# Shaping a minibinder against VirB7

A phenylalanine stands out from a β-sheet of the type IV secretion system putative lipoprotein VirB7, from Pseudomonadota, with arginines and an open strand edge nearby. A 71-residue minibinder meets this site mainly with one strand and two helices.

Target sequence: MKKILFTALAATALAGCATQSDQEAVVTVDQLTGQQWVVEDINGEGIIDNSRVTLNFTEENRVAGEATCNQYFARYSVEGQTLNIEKAATTMMACPEALMNQERRFLEALQNVRSFELDDTNALVLTGEGSRILAR

Starting binder: SMYVFYFTPRQMDMMKRYVKKHGLDLYDVLEEIAEMLFGEDSEEEDAYLPQWSDEQFLELLDRARERLKAQ

Computed backbone of the complex, before any changes:
Amino acid sequence: MKKILFTALAATALAGCATQSDQEAVVTVDQLTGQQWVVEDINGEGIIDNSRVTLNFTEENRVAGEATCNQYFARYSVEGQTLNIEKAATTMMACPEALMNQERRFLEALQNVRSFELDDTNALVLTGEGSRILAR
Amino acid sequence: SMYVFYFTPRQMDMMKRYVKKHGLDLYDVLEEIAEMLFGEDSEEEDAYLPQWSDEQFLELLDRARERLKAQ
């Protein structure tokens, strides 16, 4: 009595290849260039009170800002999450030794950067060659 | 290693006033100065500008501005 044969024809849904990486790269680049970043940490060391270290990425492929006492700039390029910073230039005016040491740590870390990302709090994380810079 | 510009406080003040007067960006001017002083064939990585006269320094700024206008 009553055999119901149910042949379920599984429709093959093509999982659309995500263009997510291209869209995320564009959004991430826009976020990189869309604001000034204030550095909070260089290689695990916080920023000295009443001092300022900044990163400004322009759409003209220049990163520039305050390295504590002095101004700096460099050309940069981005491909995906890879960040290449060319040889930088800096002004050199003397300031107190602790601030000069922080400035040196920043500029050395910056020259080692090879990649960037935004963390889950939208902080900028720059990493490369054993160096790490956190900015917000 | 990095390129280094040694400026006096007077020269830095002159440059800041110059860029404000002419509606320029400080880093655009510094970048043009770097190209003029540390050009492709230069082995120098330091520019010691305190030995320059005010006139020489203003001429450098004028040249940087002319190069920016040509871009």

All structures and outcomes here are computed rather than measured, with effects on binding read from the scores of modelled interfaces. Every swap is in the binder, and each mutant is built on and compared with the baseline, the best design so far.

## Y27D

Problem: What happens when aspartate replaces tyrosine in the binder's second helix?

Solution: Y27D is far inferior by the score and is dropped. The tyrosine lies against target R62, A64, G65 and Q71, hydrogen-bonding to Q71 and the G65 backbone. The mutant cannot be placed reliably, perhaps because burying a charge here is costly.

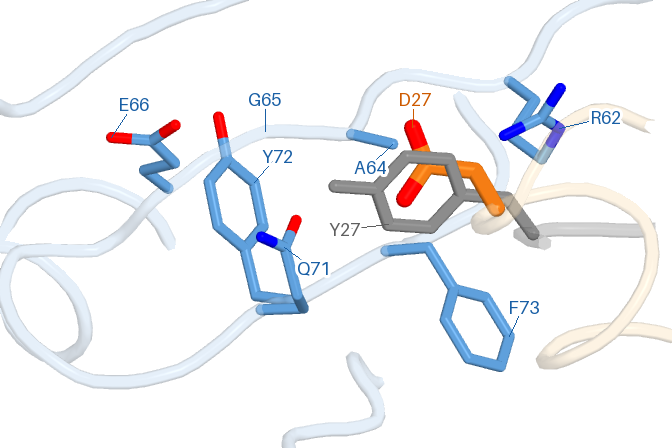
Y27D near target R62, A64, G65 and Q71, with the old side chain gray, the new one orange and target residues blue. The close-ups each come from a single predicted structure, whose polar contacts are dashed; the text goes by what most predictions agree on, which may be fewer bonds.

## F5L

Problem: How does leucine compare with phenylalanine in the binder's strand?

Solution: By the score, F5L is superior and becomes the baseline. Side-chain contact with target F73 and T91 disappears, the backbone hydrogen bonds to T90 and M92 remain, and binder V4 now reaches T90. A smaller side chain may let the paired strands settle together.

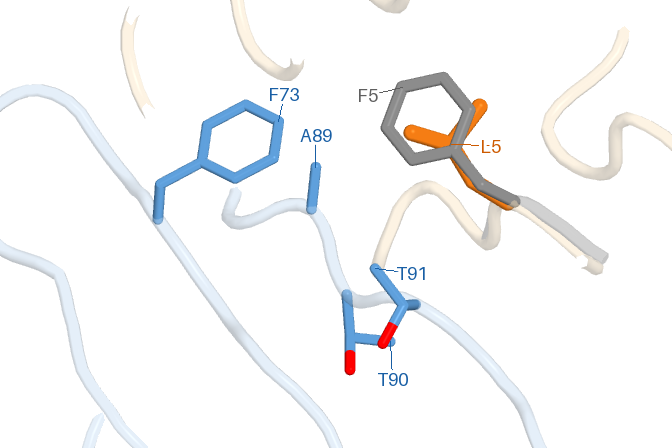
F5L beside target F73, T90 and T91.

## F7I

Problem: What does isoleucine do in the loop just after the strand?

Solution: F7I proves far superior by the score and is carried forward. Phenylalanine touches only target T91, whereas isoleucine adds M93 and a backbone hydrogen bond with M92. Binder L5 also gains target T91 and binder P9 gains M93, though V4 leaves T90. The β-branched residue probably helps extend the strand pairing.

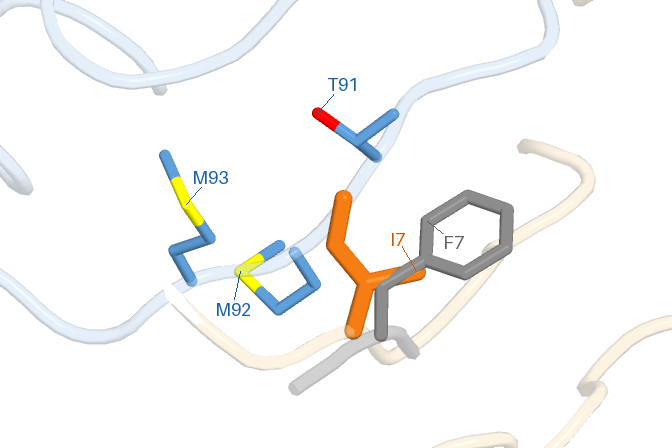
F7I with target T91, M92 and M93.

## D28S + E45K

Problem: What follows when an acid in the second helix becomes serine and one in a loop becomes lysine?

Solution: The score rates D28S + E45K far inferior, so neither stays. Binder D28 loses its salt bridge to target R62, and E45 its bridge to K87. Binder I7 and Y27 also lose hydrogen bonds to the target backbone, and A34 parts from target F73. This mutant alone cannot apportion the blame.

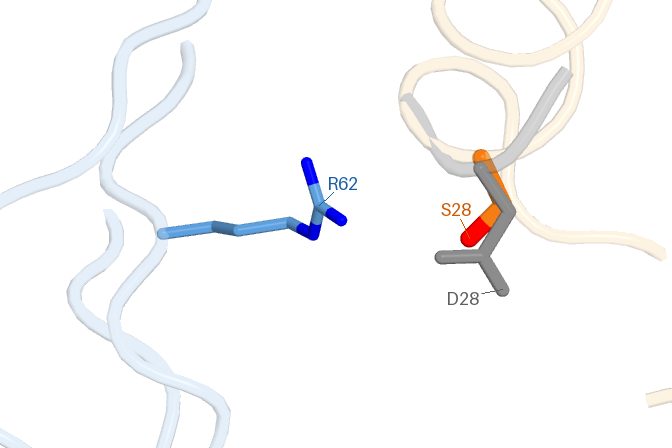
D28S facing target R62.

## P9H + P50S

Problem: How does the binder fare with prolines replaced in its first helix and a later loop?

Solution: P9H + P50S is superior by the score, and both swaps enter the baseline. H9 keeps proline's contact with target M93 and adds a hydrogen bond to the A94 backbone. Binder V4 regains target T90 as L5 loses T91. Position 50 has no lasting target contact either way, so the new bond is a plausible cause, but neither swap is tested alone.

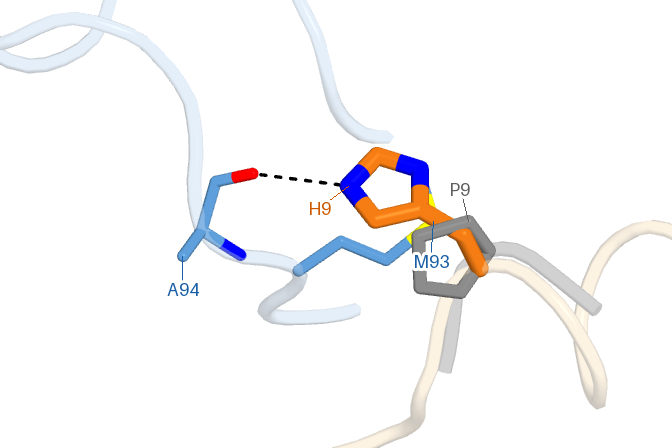
P9H next to target M93 and A94.

## L5M

Problem: Does a longer, more flexible side chain in the strand matter?

Solution: L5M scores about level with the baseline, so leucine stays. Methionine preserves the backbone bonds to target T90 and M92 and touches T91, while binder M12 reaches target Q71. These extra contacts bring no evident benefit.

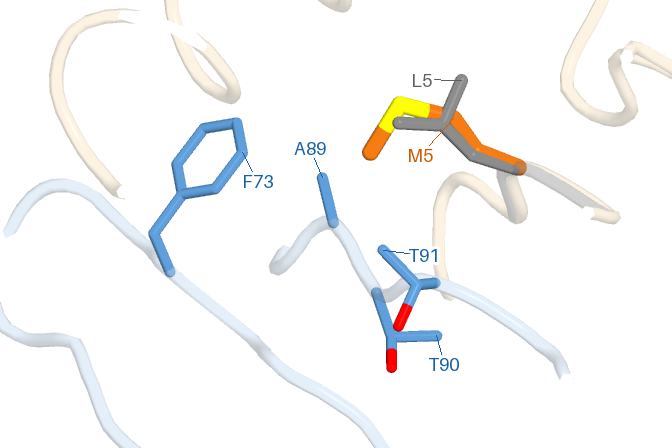
L5M among target F73, T90 and T91.

## Y27F

Problem: What is the tyrosine hydroxyl in the second helix worth?

Solution: Y27F leaves the score essentially unchanged and is not adopted. The hydrogen bonds to target G65 and Q71 vanish, but the ring still covers A64, G65 and Q71 and adds R62 and F73. Nonpolar contact may compensate.

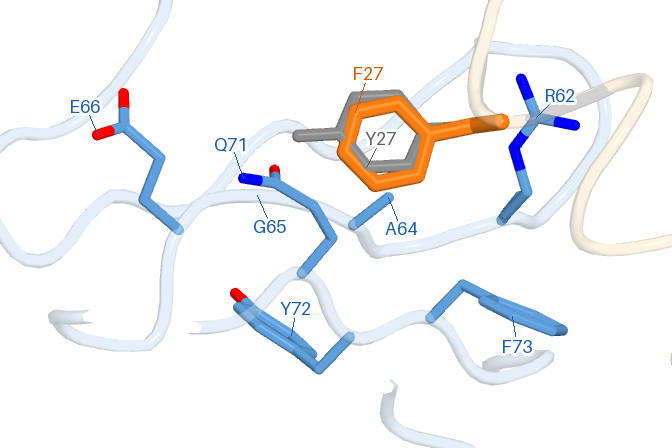
Y27F against target R62, A64, G65, Q71 and F73.

## Y6F

Problem: What if a tyrosine in the strand loses its hydroxyl?

Solution: Y6F is comparable by the score, and tyrosine remains. Either ring rests on target M92, suggesting that the hydroxyl contributes little.

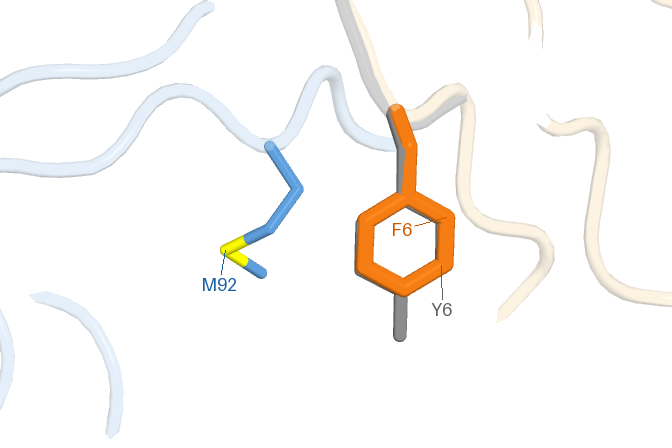
Y6F alongside target M92.

## M12L + Y27S

Problem: How do leucine in the first helix and serine in the second perform together?

Solution: M12L + Y27S comes out inferior by the score and is discarded. L12 holds target M93 but loses T91. S27 hydrogen-bonds to target R62, giving up tyrosine's contacts with A64, G65 and Q71. Reduced packing at either position could be responsible.

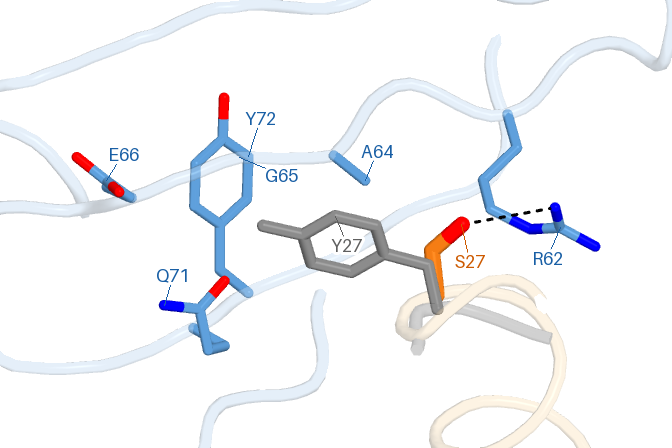
Y27S near target R62, A64, G65 and Q71.

## Y3S

Problem: What does serine change at the start of the strand?

Solution: Y3S yields an inferior score, so the baseline stands. Backbone bonds to target A88 and T90 survive, but the ring's contacts with K87 and A89 go, as does binder E45's salt bridge to K87. A new hydrogen bond from binder S1 to target Q111 apparently cannot make up for them.

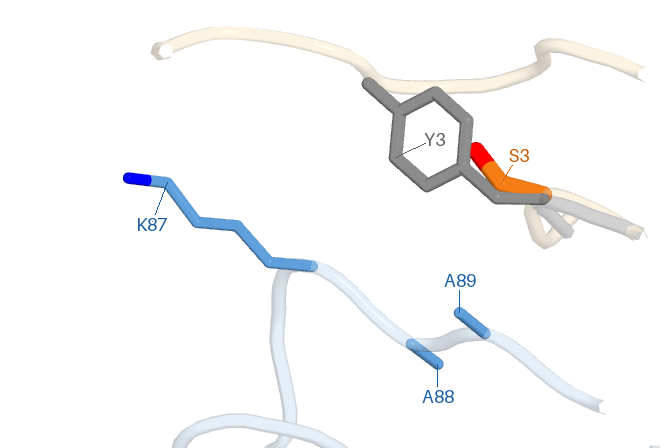
Y3S beside target K87, A88 and A89.

## L5H

Problem: How does histidine suit the middle of the strand?

Solution: By the score, L5H is far inferior and is rejected. Leucine's backbone pairs with target T90 and M92, whereas the mutant has no dependable modelled arrangement. A polar ring may be hard to bury here without hydrogen-bond partners.

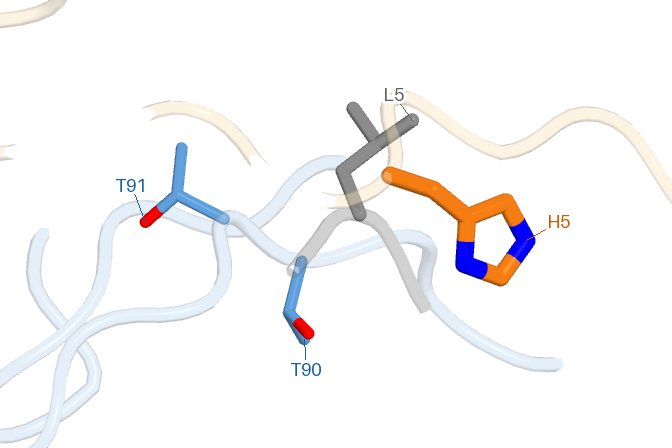
L5H with target T90 and T91.

## E31L

Problem: What comes of trading glutamate for leucine in the second helix?

Solution: E31L is inferior by the score, and glutamate is retained. E31 forms salt bridges with target R62 and R75 while touching F73. Leucine touches R62 and F73 but cannot pair with a charge. Binder D25 also loses its bridge to R62, and a new one from binder E35 to R75 seems insufficient compensation.

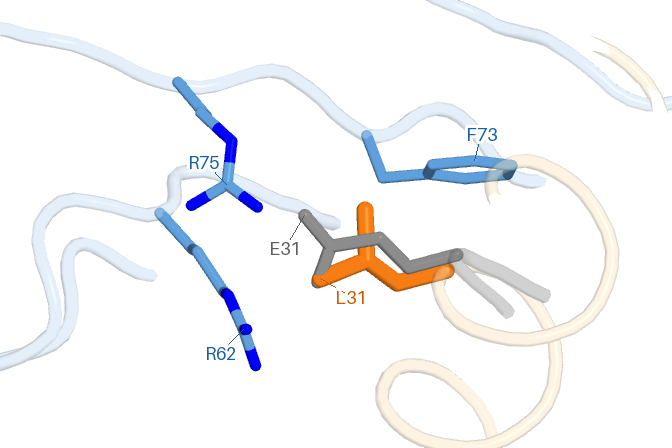
E31L amid target R62, F73 and R75.

## Y27T

Problem: How does threonine compare with the second helix's tyrosine?

Solution: The score puts Y27T on a par with the baseline, which is kept. Threonine gives up target G65 and Q71 but sits against R62, A64 and F73. Its methyl group may supply enough nonpolar surface without a ring.

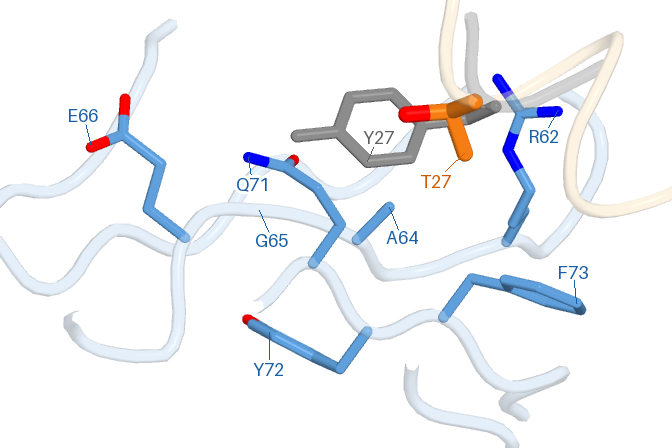
Y27T facing target R62, A64 and F73.

## V4Q + I7K

Problem: What do glutamine in the strand and lysine just beyond it do?

Solution: V4Q + I7K ranks far inferior by the score and is set aside. Q4 only grazes target T90 and M92, where valine nestles. K7 keeps target T91 and the backbone bond to M92 but loses M93, and binder Y27 loses its hydrogen bond to Q71. Long polar side chains probably suit these methionines poorly, though the swaps' separate effects are unknown.

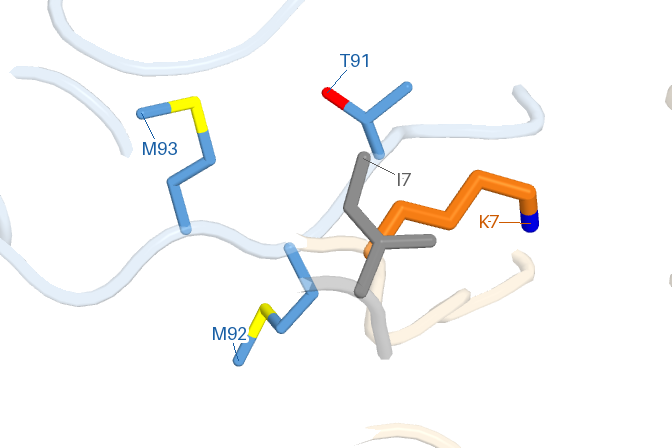
I7K near target T91, M92 and M93.

## E45R

Problem: What happens when this loop charge is reversed on its own?

Solution: E45R makes no clear difference to the score and is not kept. Arginine loses the salt bridge to target K87 and finds no stable partner. That bridge looks dispensable, which points to D28S as the likelier cause of the D28S + E45K result.

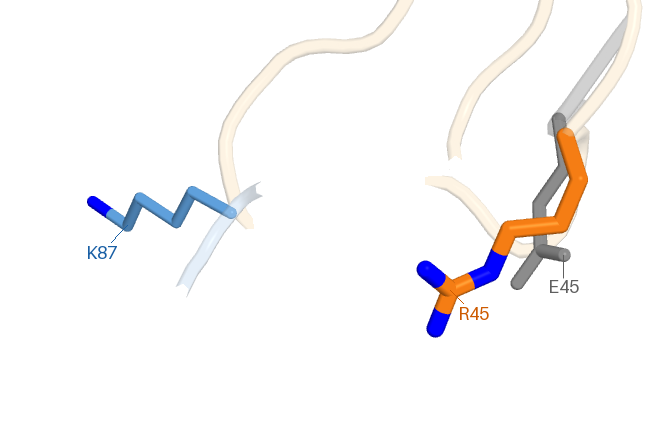
E45R and target K87.

## L26I

Problem: Does side-chain branching matter early in the second helix?

Solution: L26I roughly ties on score, leaving leucine in place. Isoleucine only brushes target Q71, which leucine contacts fully. Other shifts may cancel out: for example, binder M12 gains target Q71 while binder I7 loses M93.

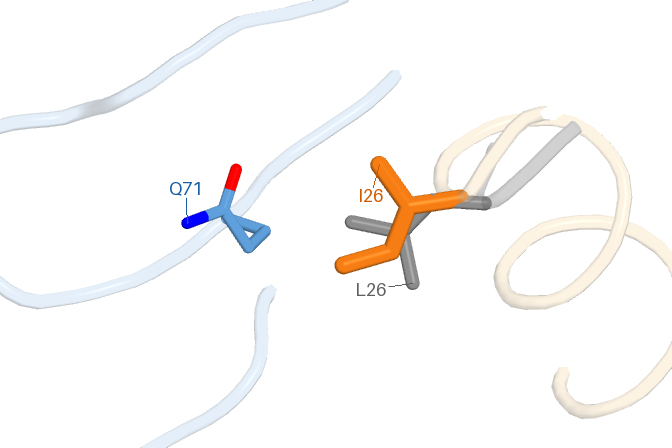
L26I next to target Q71.

## I7Y + M12W

Problem: How do aromatic residues fare after the strand and in the first helix?

Solution: Judged by the score, I7Y + M12W is inferior, and neither is carried forward. Both residues keep target M93 but lose T91, although Y7 retains the backbone bond to M92 and W12 reaches Q71. One or both rings may be too bulky to fit around T91.

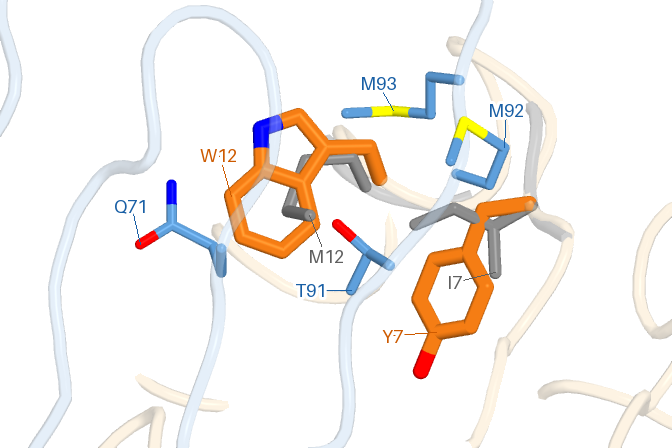
I7Y + M12W with target Q71, T91, M92 and M93.

## S1N

Problem: What does asparagine do at the binder's N-terminus?

Solution: With S1N the score holds about steady, and serine stays. Both residues merely skim target K87 and Q111, consistent with a peripheral position.

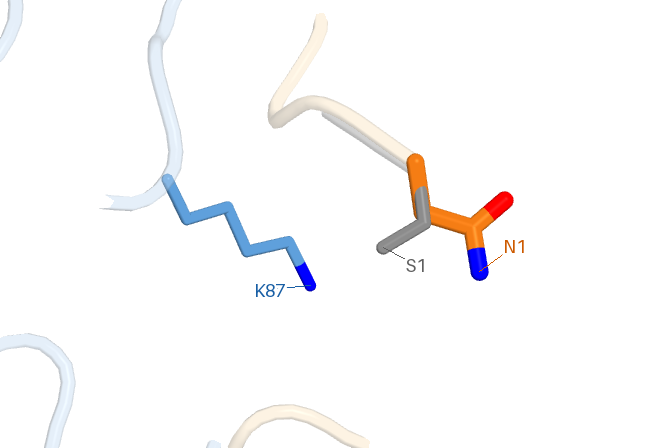
S1N beside target K87.

## What this target wants

The best design combines F5L + F7I + P9H + P50S and is far superior to the start by the score, with a confidently predicted interface.

Final binder: SMYVLYITHRQMDMMKRYVKKHGLDLYDVLEEIAEMLFGEDSEEEDAYLSQWSDEQFLELLDRARERLKAQ

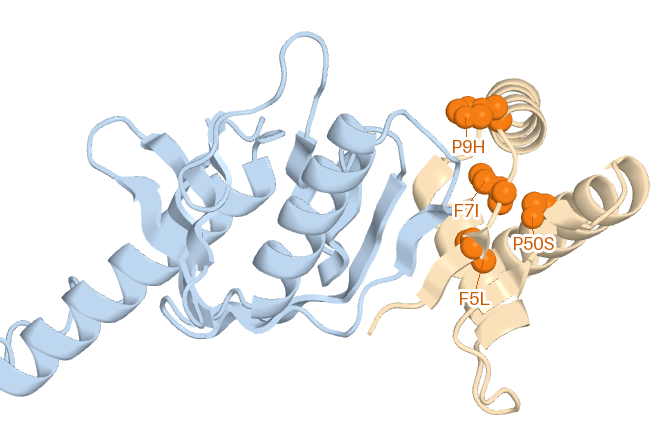
The final complex, with the target pale blue, the binder pale orange and side chains that differ from the start as orange spheres.

The predictions favor a binder whose positions 3, 5 and 7 pair with the target backbone from A88 to M92. They prefer tyrosine to serine at 3, leucine or methionine to phenylalanine and especially histidine at 5, and isoleucine to phenylalanine at 7. Histidine at 9, reaching target A94, is favored in combination with serine at 50. Long polar residues at 4 and 7 together, or large rings at 7 and 12 together, are best avoided.

On the binder's second helix, the predictions favor some nonpolar surface at 27, where tyrosine, phenylalanine and threonine all serve and aspartate fares very badly. They also favor acids facing target R62 and R75: glutamate at 31 and probably aspartate at 28. Binder positions 1, 6, 26 and 45 tolerate the single swaps tried, with little change in predicted binding.